The target is the Inhibitor I9 domain of subtilisin-like protease 9 from Arthroderma otae.

Target sequence: SYIVVMKGAVTEAEFKDHQVWASRIHRRSKRDGAADGLDGLKTTFDFQGFKAYCGTFDKESIERITRSSDVDYVEADRVVKM

Starting antibody Fv, with heavy (H:) and light (L:) chains each numbered sequentially: VH: QVQLLESGAELARPGASVKLSCKASGYTFADYNMQWVRQRPGQGLEWIGAIDPDGGGTRYSQKFKGKATLTADTSSSTASMQLSSLASEDSAVYYCARENTVGLYWGQGTSVTVSS VL: DIQMTQSPSSLSASLGGKVTITCKANQDIDLDLAWYQHKPGKGPRLLIYYADIPKSGISSRFSGSGSGRDYSFSISNLEPEDAATYYCLQGYNGLLTFGGGTKLEIK

Modelled complex:
């Protein structure tokens, strides 16, 4: 399980585009069998300039997401209380 | 909102150098790579290279190695490209563009004219 | 560097029609391909990214497809404002390459 935190200047439209892209990365991994049992993007957070989402991704997918230029940082291995 | 303000038009003689600038606002300059692209008259778009303002790391298209030099100044939020040994084929519109997850956000371009 | 071959270099089409443009890479680029519309005096406009995902706010008349080395872009129900030059852009491994461009004229 991971939390993906977006950079502070990311707009609503850019956040939406990123989410679509991240979901597509996951769907491709699931089709290829690497992400069996994983749900991909699950919950989004968008308040007061903070934009983030959580989900379950396989290792290759989360590494690709982490390299996205709109991502500030990614945290793993935690249950996040919001 | 993201804004990329490119420097004004340049007129140069063959063999000279010019330095183009791209001042960024509306985002944290150091967080995003800056791309440089040119378009010669009647031609398509050509990628020149990119700079990571955090640390100054650069990448260049093979065609532009030795021609273009990319720098960035985080204190002024300005990316710059120096073009050296100018020739008539370097006459073009030069764009800076910031990348994000899905694509590029473009400046309006700077015209460079090299005349003999 | 990765090379992109875009076809055709130009085409004319009628209002309400459909056109298809192709880009072929010299290696697998793993869906890392975007399509841009470029009109004189403006910066290029992103239409499709990751091969087939439309940019938010873009008309459904624009579509993309492909995988591996072979990618296609189509415009359906052509309108006068679609007259422009279109480019594919690959970004695999952080090196960018544009296709040669396709100039679309609407009759």
């Amino acid at each position: 399980s991971y939390i993906v935190v977006m950079k502070g200047a990311v707009t609503e439209a850019e956040f939406k585009d990123h989410q679509v892209w991240a979901s597509r990365i996951h769907r491709r991994s699931k089709r290829d069998g690497a992400a069996d049992g994983l749900d991909g993007l699950k919950t989004t957070f968008d308040f007061q300039g903070f934009k983030a989402y959580c989900g379950t991704f396989d290792k290759e997918s989360i590494e690709r997401i982490t390299r996205s230029s709109d991502v500030d940082y990614v945290e793993a291995d935690r249950v996040v209380k919001m | 909102q993201v804004q990329l303000l490119e420097s004004g038009a340049e007129l140069a003689r063959p063999g000279a150098s010019v330095k183009l600038s791209c001042k960024a606002s509306g985002y944290t300059f150091a967080d995003y790579n800056m791309q440089w692209v040119r378009q010669r008259p009647g031609q398509g778009l050509e990628w020149i290279g990119a700079i990571d303002p955090d640390g100054g790391g650069t990448r260049y298209s093979q065609k532009f190695k030795g021609k273009a030099t990319l720098t960035a100044d985080t204190s002024s939020s300005t990316a710059s490209m120096q073009l050296s040994s100018l020739a008539s084929e370097d006459s073009a519109v030069y764009y800076c563009a910031r990348e994000n997850t899905v694509g590029l956000y473009w400046g309006q371009g700077t015209s460079v004219t090299v005349s003999s | 560097d990765i090379q992109m071959t875009q076809s055709p270099s130009s085409l004319s089409a009628s209002l309400g029609g459909k056109v298809t443009i192709t880009c072929k890479a010299n290696q697998d680029i793993d869906l890392d391909l975007a399509w841009y519309q470029h009109k004189p005096g403006k910066g290029p406009r992103l239409l499709i990214y990751y091969a087939d995902i439309p940019k938010s706010g873009i008309s459904s008349r624009f579509s993309g497809s492909g995988s591996g080395r072979d990618y296609s872009f189509s415009i359906s129900n052509l309108e006068p404002e679609d007259a422009a030059t279109y480019y594919c852009l690959q970004g695999y491994n952080g090196l960018l390459t544009f296709g040669g461009g396709t100039k679309l004229e609407i009759k």

Every structure and binding outcome described here comes from computational prediction, not from measurement.

## Trial 1: L:Y50

What does L:Y50→P do in CDR-L2?

It underperforms the parent sequence, meaning the best design so far, by a wide margin in silico. The tyrosine lies against the target's W21, R24 and I25, whereas the proline variant has no reliably modelled binding mode. Proline removes the aromatic surface and also restricts the backbone, and either change could be responsible. The substitution is dropped.

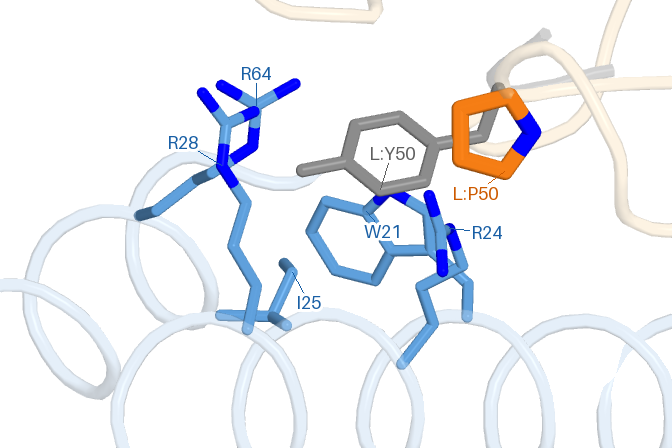
L:Y50→P, with the old side chain in gray, the new one in orange, and target residues W21, R24, I25, R28 and R64 in blue. Each close-up shows one of several predicted models, with close polar atoms joined by dashes; the text counts only contacts that most of the models share.

## Trial 2: H:G26

How does the design respond to H:G26→L in CDR-H1?

Its predicted performance is essentially unchanged, and the parent sequence stays. Glycine only grazes the target's A9, and leucine finds no lasting partner. The position seems too peripheral for the added hydrophobic bulk to matter.

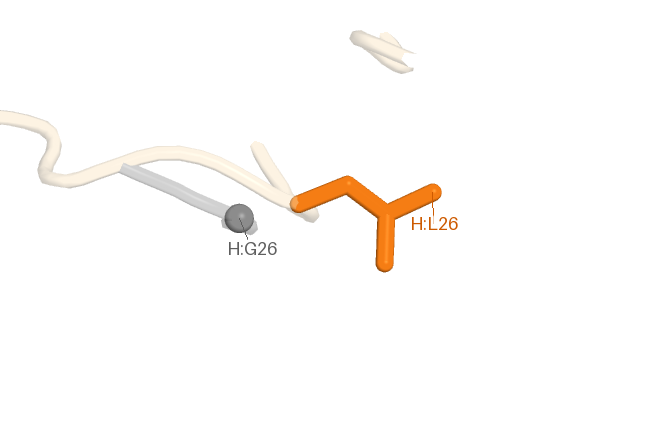
H:G26→L, with no target residue near enough to be drawn.

## Trial 3: L:Y49 and L:S56

What comes of L:Y49→R + L:S56→H?

The pair is predicted to destabilize the complex severely and is discarded. In the parent sequence, the framework residue L:Y49 rests on the target's D17 and hydrogen-bonds to its backbone, while L:S56 in CDR-L2 bonds to D17 through both backbone and side chain. The variant cannot be placed on the target with confidence. An arginine near an aspartate may look attractive, but it need not reproduce the fit of a ring, although the blame cannot be assigned to either substitution alone.

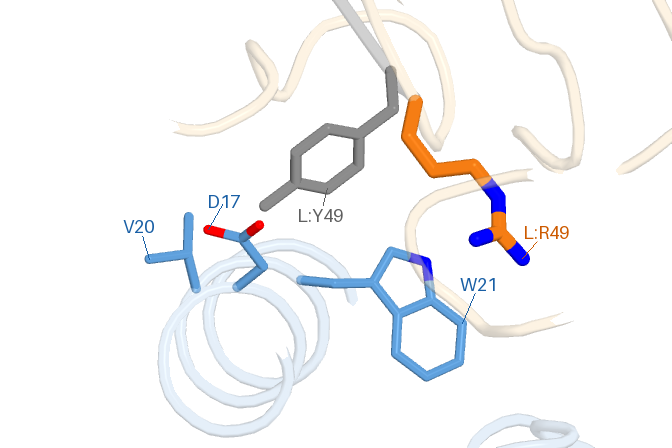
L:Y49→R beside target residues D17, V20 and W21.

## Trial 4: H:T101

What is the effect of H:T101→R in CDR-H3?

The variant underperforms badly in silico, so threonine stays. H:T101 hydrogen-bonds to the target's H18, S68 and D70, nestles against H18, W21 and D70, and makes backbone hydrogen bonds with S69 and D70. With arginine, no dependable complex emerges. A short side chain with a hydroxyl and a methyl group appears well matched to this niche between helix and loop, where a long, charged one probably has no room.

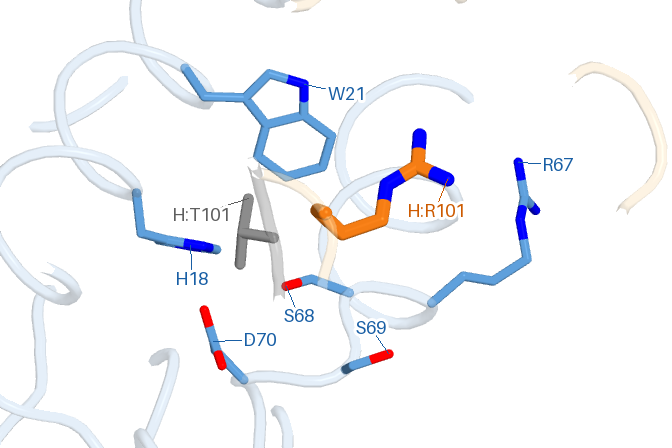
H:T101→R among target residues H18, W21, R67, S68, S69 and D70.

## Trial 5: H:R98

How does H:R98→S fare at the base of CDR-H3?

It is predicted to destabilize the complex greatly and is not kept. The arginine forms a salt bridge with the target's E14, and with serine the binding orientation becomes uncertain. Serine has neither the charge nor the reach to replace that bridge, which plausibly explains the loss.

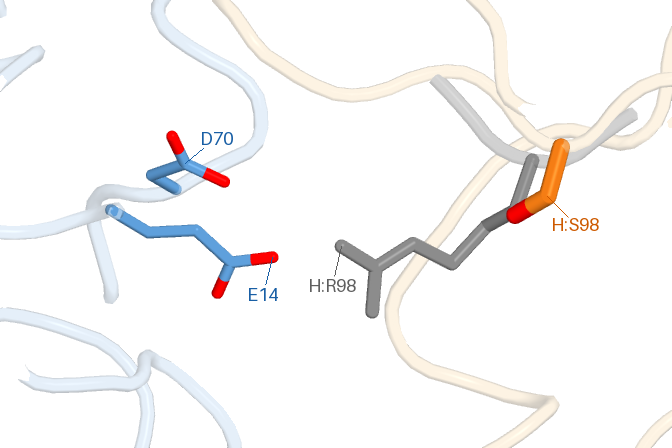
H:R98→S with target residues E14 and D70.

## Trial 6: H:R98 and L:D52

What happens with H:R98→Y + L:D52→Q?

This variant strongly underperforms the parent sequence in silico and is set aside. Both substitutions remove a charge from a salt bridge: H:R98 pairs with the target's E14, and L:D52 in CDR-L2 with its R24. No trustworthy arrangement is found for the variant. Together with the serine result, this fits a need for positive charge at H:98, though the share owed to L:D52→Q is unknown.

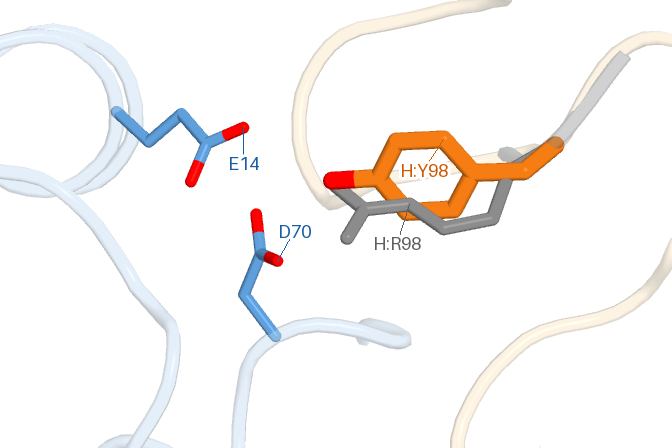
H:R98→Y, laid onto the pose of the parent sequence, with target residues E14 and D70.

## Trial 7: H:N100 and L:K55

Where does H:N100→G + L:K55→M lead?

It leads to a large predicted destabilization of the complex, and the parent sequence is retained. H:N100 in CDR-H3 hydrogen-bonds to the target's E14 and makes a backbone bond with S69, while L:K55 in CDR-L2 forms a salt bridge with the target's D17. The variant's own contacts are too uncertain to read. Glycine may loosen the loop and methionine cannot pair with an acid, but this trial does not separate those effects.

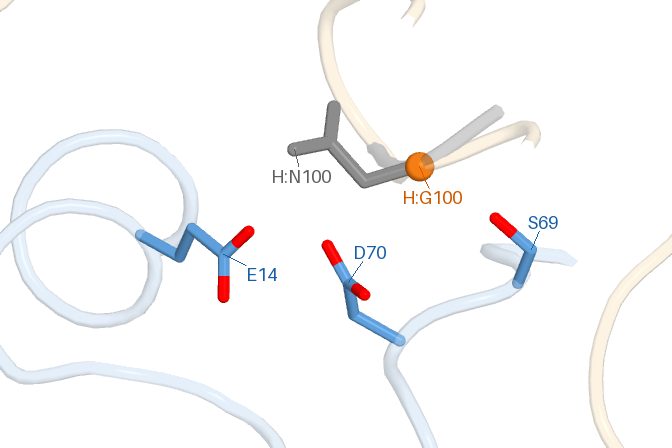
H:N100→G near target residues E14, S69 and D70.

## Trial 8: H:V102

What does the polar substitution H:V102→N do in CDR-H3?

It underperforms sharply in silico and is rejected. Valine sits against the target's D17, and the asparagine variant settles into no convincing position. Although an amide could in principle hydrogen-bond to an aspartate, the compact nonpolar shape of valine may matter more here.

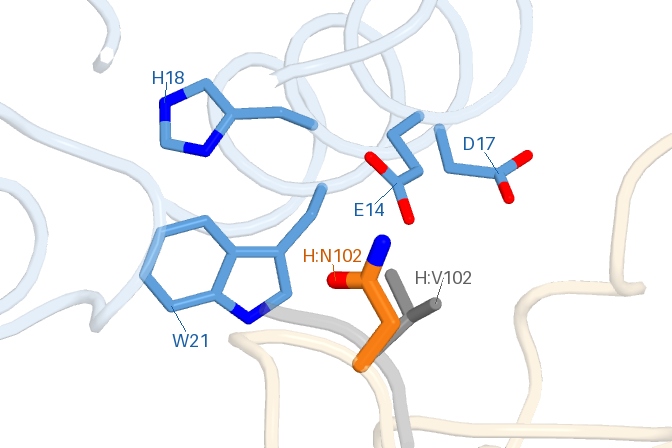
H:V102→N facing target residues E14, D17, H18 and W21.

## Trial 9: H:V102

And what about an aromatic ring there, H:V102→Y?

Tyrosine is also predicted to destabilize the complex heavily, so valine remains. No credible binding mode replaces the one in which valine meets the target's D17. The ring is probably too large for the space. Taken with asparagine, this suggests a site that prefers a side chain both small and nonpolar.

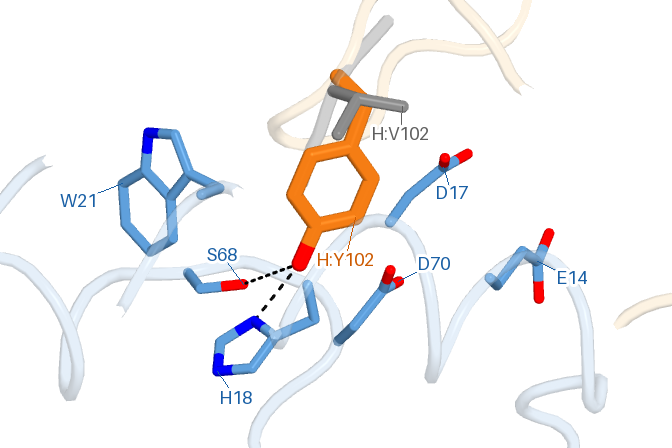
H:V102→Y with target residues E14, D17, H18, W21, S68 and D70.

## Trial 10: L:I53

How does L:I53→Y play out in CDR-L2?

In silico it underperforms the parent sequence by a long way, and it is dropped. Isoleucine lies against V20 and R24 on the target's helix, while the tyrosine variant cannot be positioned reliably. A long, rigid ring may crowd a surface that accommodates a branched aliphatic group.

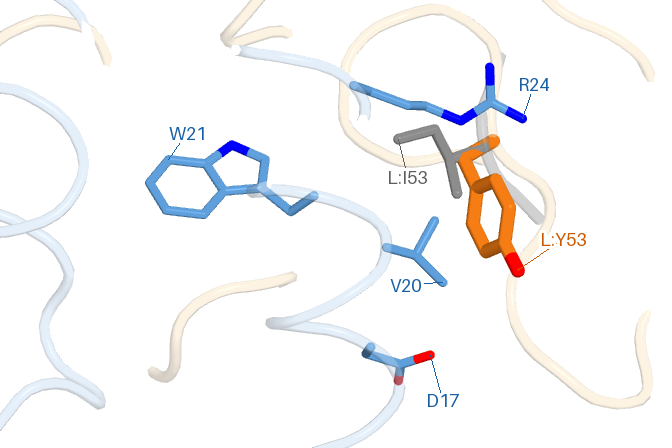
L:I53→Y beside target residues D17, V20, W21 and R24.

## Trial 11: H:P53 and L:I53

What comes of H:P53→R + L:I53→L?

The pair outperforms in silico, and the variant becomes the parent sequence. Leucine keeps the packing that isoleucine had on the target's V20 and R24, consistent with a site suited to aliphatic groups of this size. In CDR-H2, proline had no persistent contact, but arginine reaches the backbone of the target's R67 with a hydrogen bond, despite coming close to the positively charged K7.

Elsewhere, H:E99 gains a backbone hydrogen bond with the target's S69, and L:D30 loses its salt bridge to the target's R64. The new bonds may outweigh these costs, but neither substitution is tested alone, so the gain belongs to the pair.

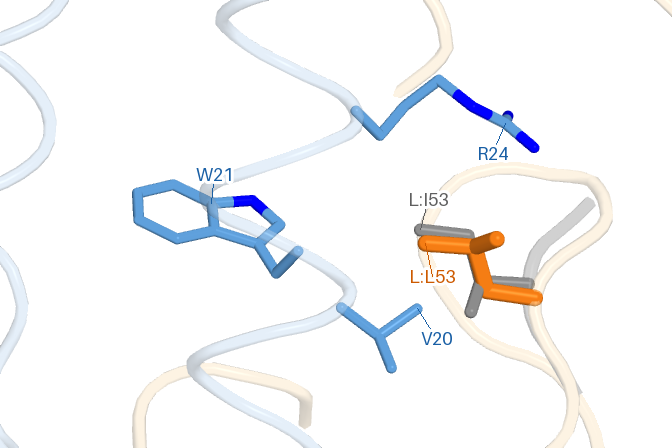
L:I53→L beside target residues V20, W21 and R24.

## Trial 12: L:D52

What is the effect of L:D52→T in CDR-L2?

The variant runs about level with the parent sequence in silico and is not carried forward. The aspartate's salt bridge to the target's R24 gives way to a hydrogen bond from threonine. A neutral polar partner therefore seems able to serve this arginine about as well as a charged one.

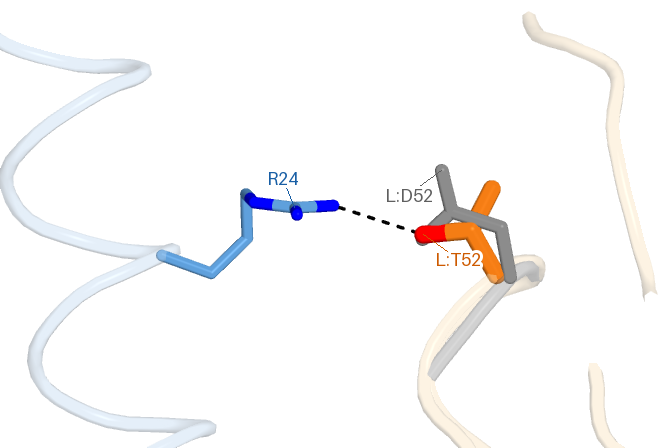
L:D52→T with target residue R24.

## Trial 13: L:S56

How does L:S56→Y fare in the same loop?

It is predicted to stabilize the complex and joins the parent sequence. The serine side chain's hydrogen bond to the target's D17 is lost, but the backbone bond survives, and the ring now lies against A13 and K16 on the target's helix. Covering a methyl group and the hydrocarbon stretch of a lysine probably repays the lost bond.

Other contacts shift as well and may contribute. H:R53 settles against the target's S69, H:N100 gains a hydrogen bond to its D70, and L:Y50 loses contact with its W21.

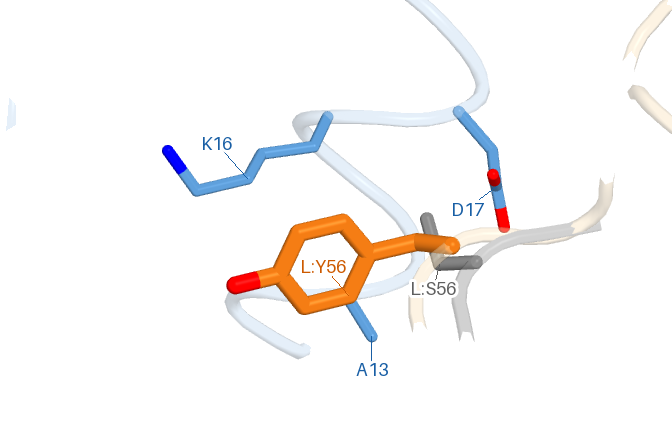
L:S56→Y alongside target residues A13, K16 and D17.

## Trial 14: L:L31

What happens when L:L31→G removes a side chain from CDR-L1?

The prediction hardly moves, and the parent sequence keeps its leucine. That leucine leans on the target's R28, while glycine makes no consistent contact. Neighbouring L:D30 gains a backbone hydrogen bond with the same arginine, and H:N100 loses its bond to the target's D70. The leucine's packing is either of modest value or offset by the new bond.

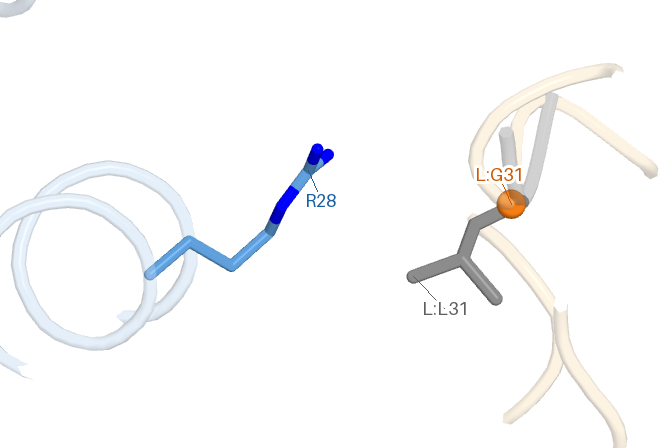
L:L31→G with target residue R28.

## Trial 15: L:Y50

What does L:Y50→T do in CDR-L2?

It outperforms the parent sequence in silico and is kept. By this stage the tyrosine touches the target's R24, I25 and R28 and hydrogen-bonds to R28. Threonine confines itself to R24, with packing and a backbone hydrogen bond, and H:N100 loses its hydrogen bond to the target's D70.

These contacts do not readily explain the gain. A smaller residue may let the loop sit more comfortably against the helix. Since the ring is dispensable here, the earlier proline result may reflect a backbone constraint, although that trial used a different parent sequence.

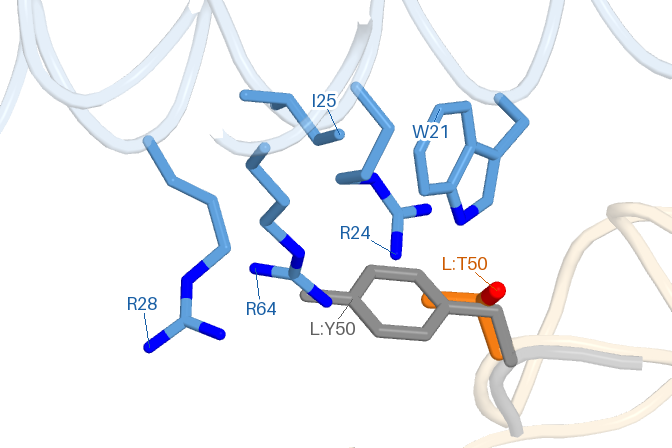
L:Y50→T with target residues W21, R24, I25, R28 and R64.

## The resulting design

Which design comes out on top?

It carries H:P53→R + L:Y50→T + L:I53→L + L:S56→Y, and it far outperforms the starting antibody in silico, with a confidently modelled interface.

Its sequence is: VH: QVQLLESGAELARPGASVKLSCKASGYTFADYNMQWVRQRPGQGLEWIGAIDRDGGGTRYSQKFKGKATLTADTSSSTASMQLSSLASEDSAVYYCARENTVGLYWGQGTSVTVSS VL: DIQMTQSPSSLSASLGGKVTITCKANQDIDLDLAWYQHKPGKGPRLLIYTADLPKYGISSRFSGSGSGRDYSFSISNLEPEDAATYYCLQGYNGLLTFGGGTKLEIK

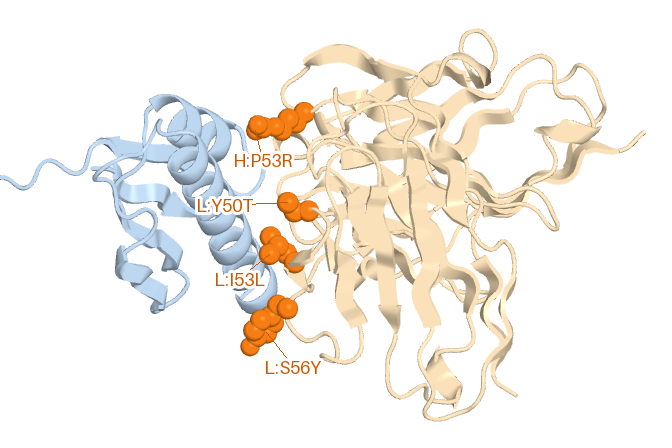
The whole final complex, with the target in pale blue, the binder in pale orange, and side chains that differ from the start as orange spheres.

## Design lessons

What does this target want from a binder?

The predictions favor a CDR-H3 that fits closely between the target's helix and its S68 to D70 loop. That means a small hydroxyl-bearing residue at H:101, a compact nonpolar one at H:102, and a long positive one at H:98 to meet the target's E14. Nearby, H:D31 pairs with the target's K7, while H:Y32, H:E99 and H:N100 engage the loop. Arginine at H:53 extends this patch to the target's R67, though its benefit is seen only together with leucine at L:53.

Along the helix, the favored designs surround the target's D17 with an aromatic L:Y49 and a positive L:K55, each replaced only as part of a pair. The predictions also favor tyrosine at L:56 over the target's A13 and K16, a medium aliphatic residue at L:53 against its V20 and R24, and threonine at L:50. Either aspartate or threonine at L:52 serves the target's R24, and L:D30 supplies a countercharge for its R28. The substitutions tried at H:26 and L:31 make little difference.

The predictions argue against removing the charge at H:98, placing arginine at H:101, making H:102 polar or bulky, introducing proline at L:50, or putting tyrosine at L:53.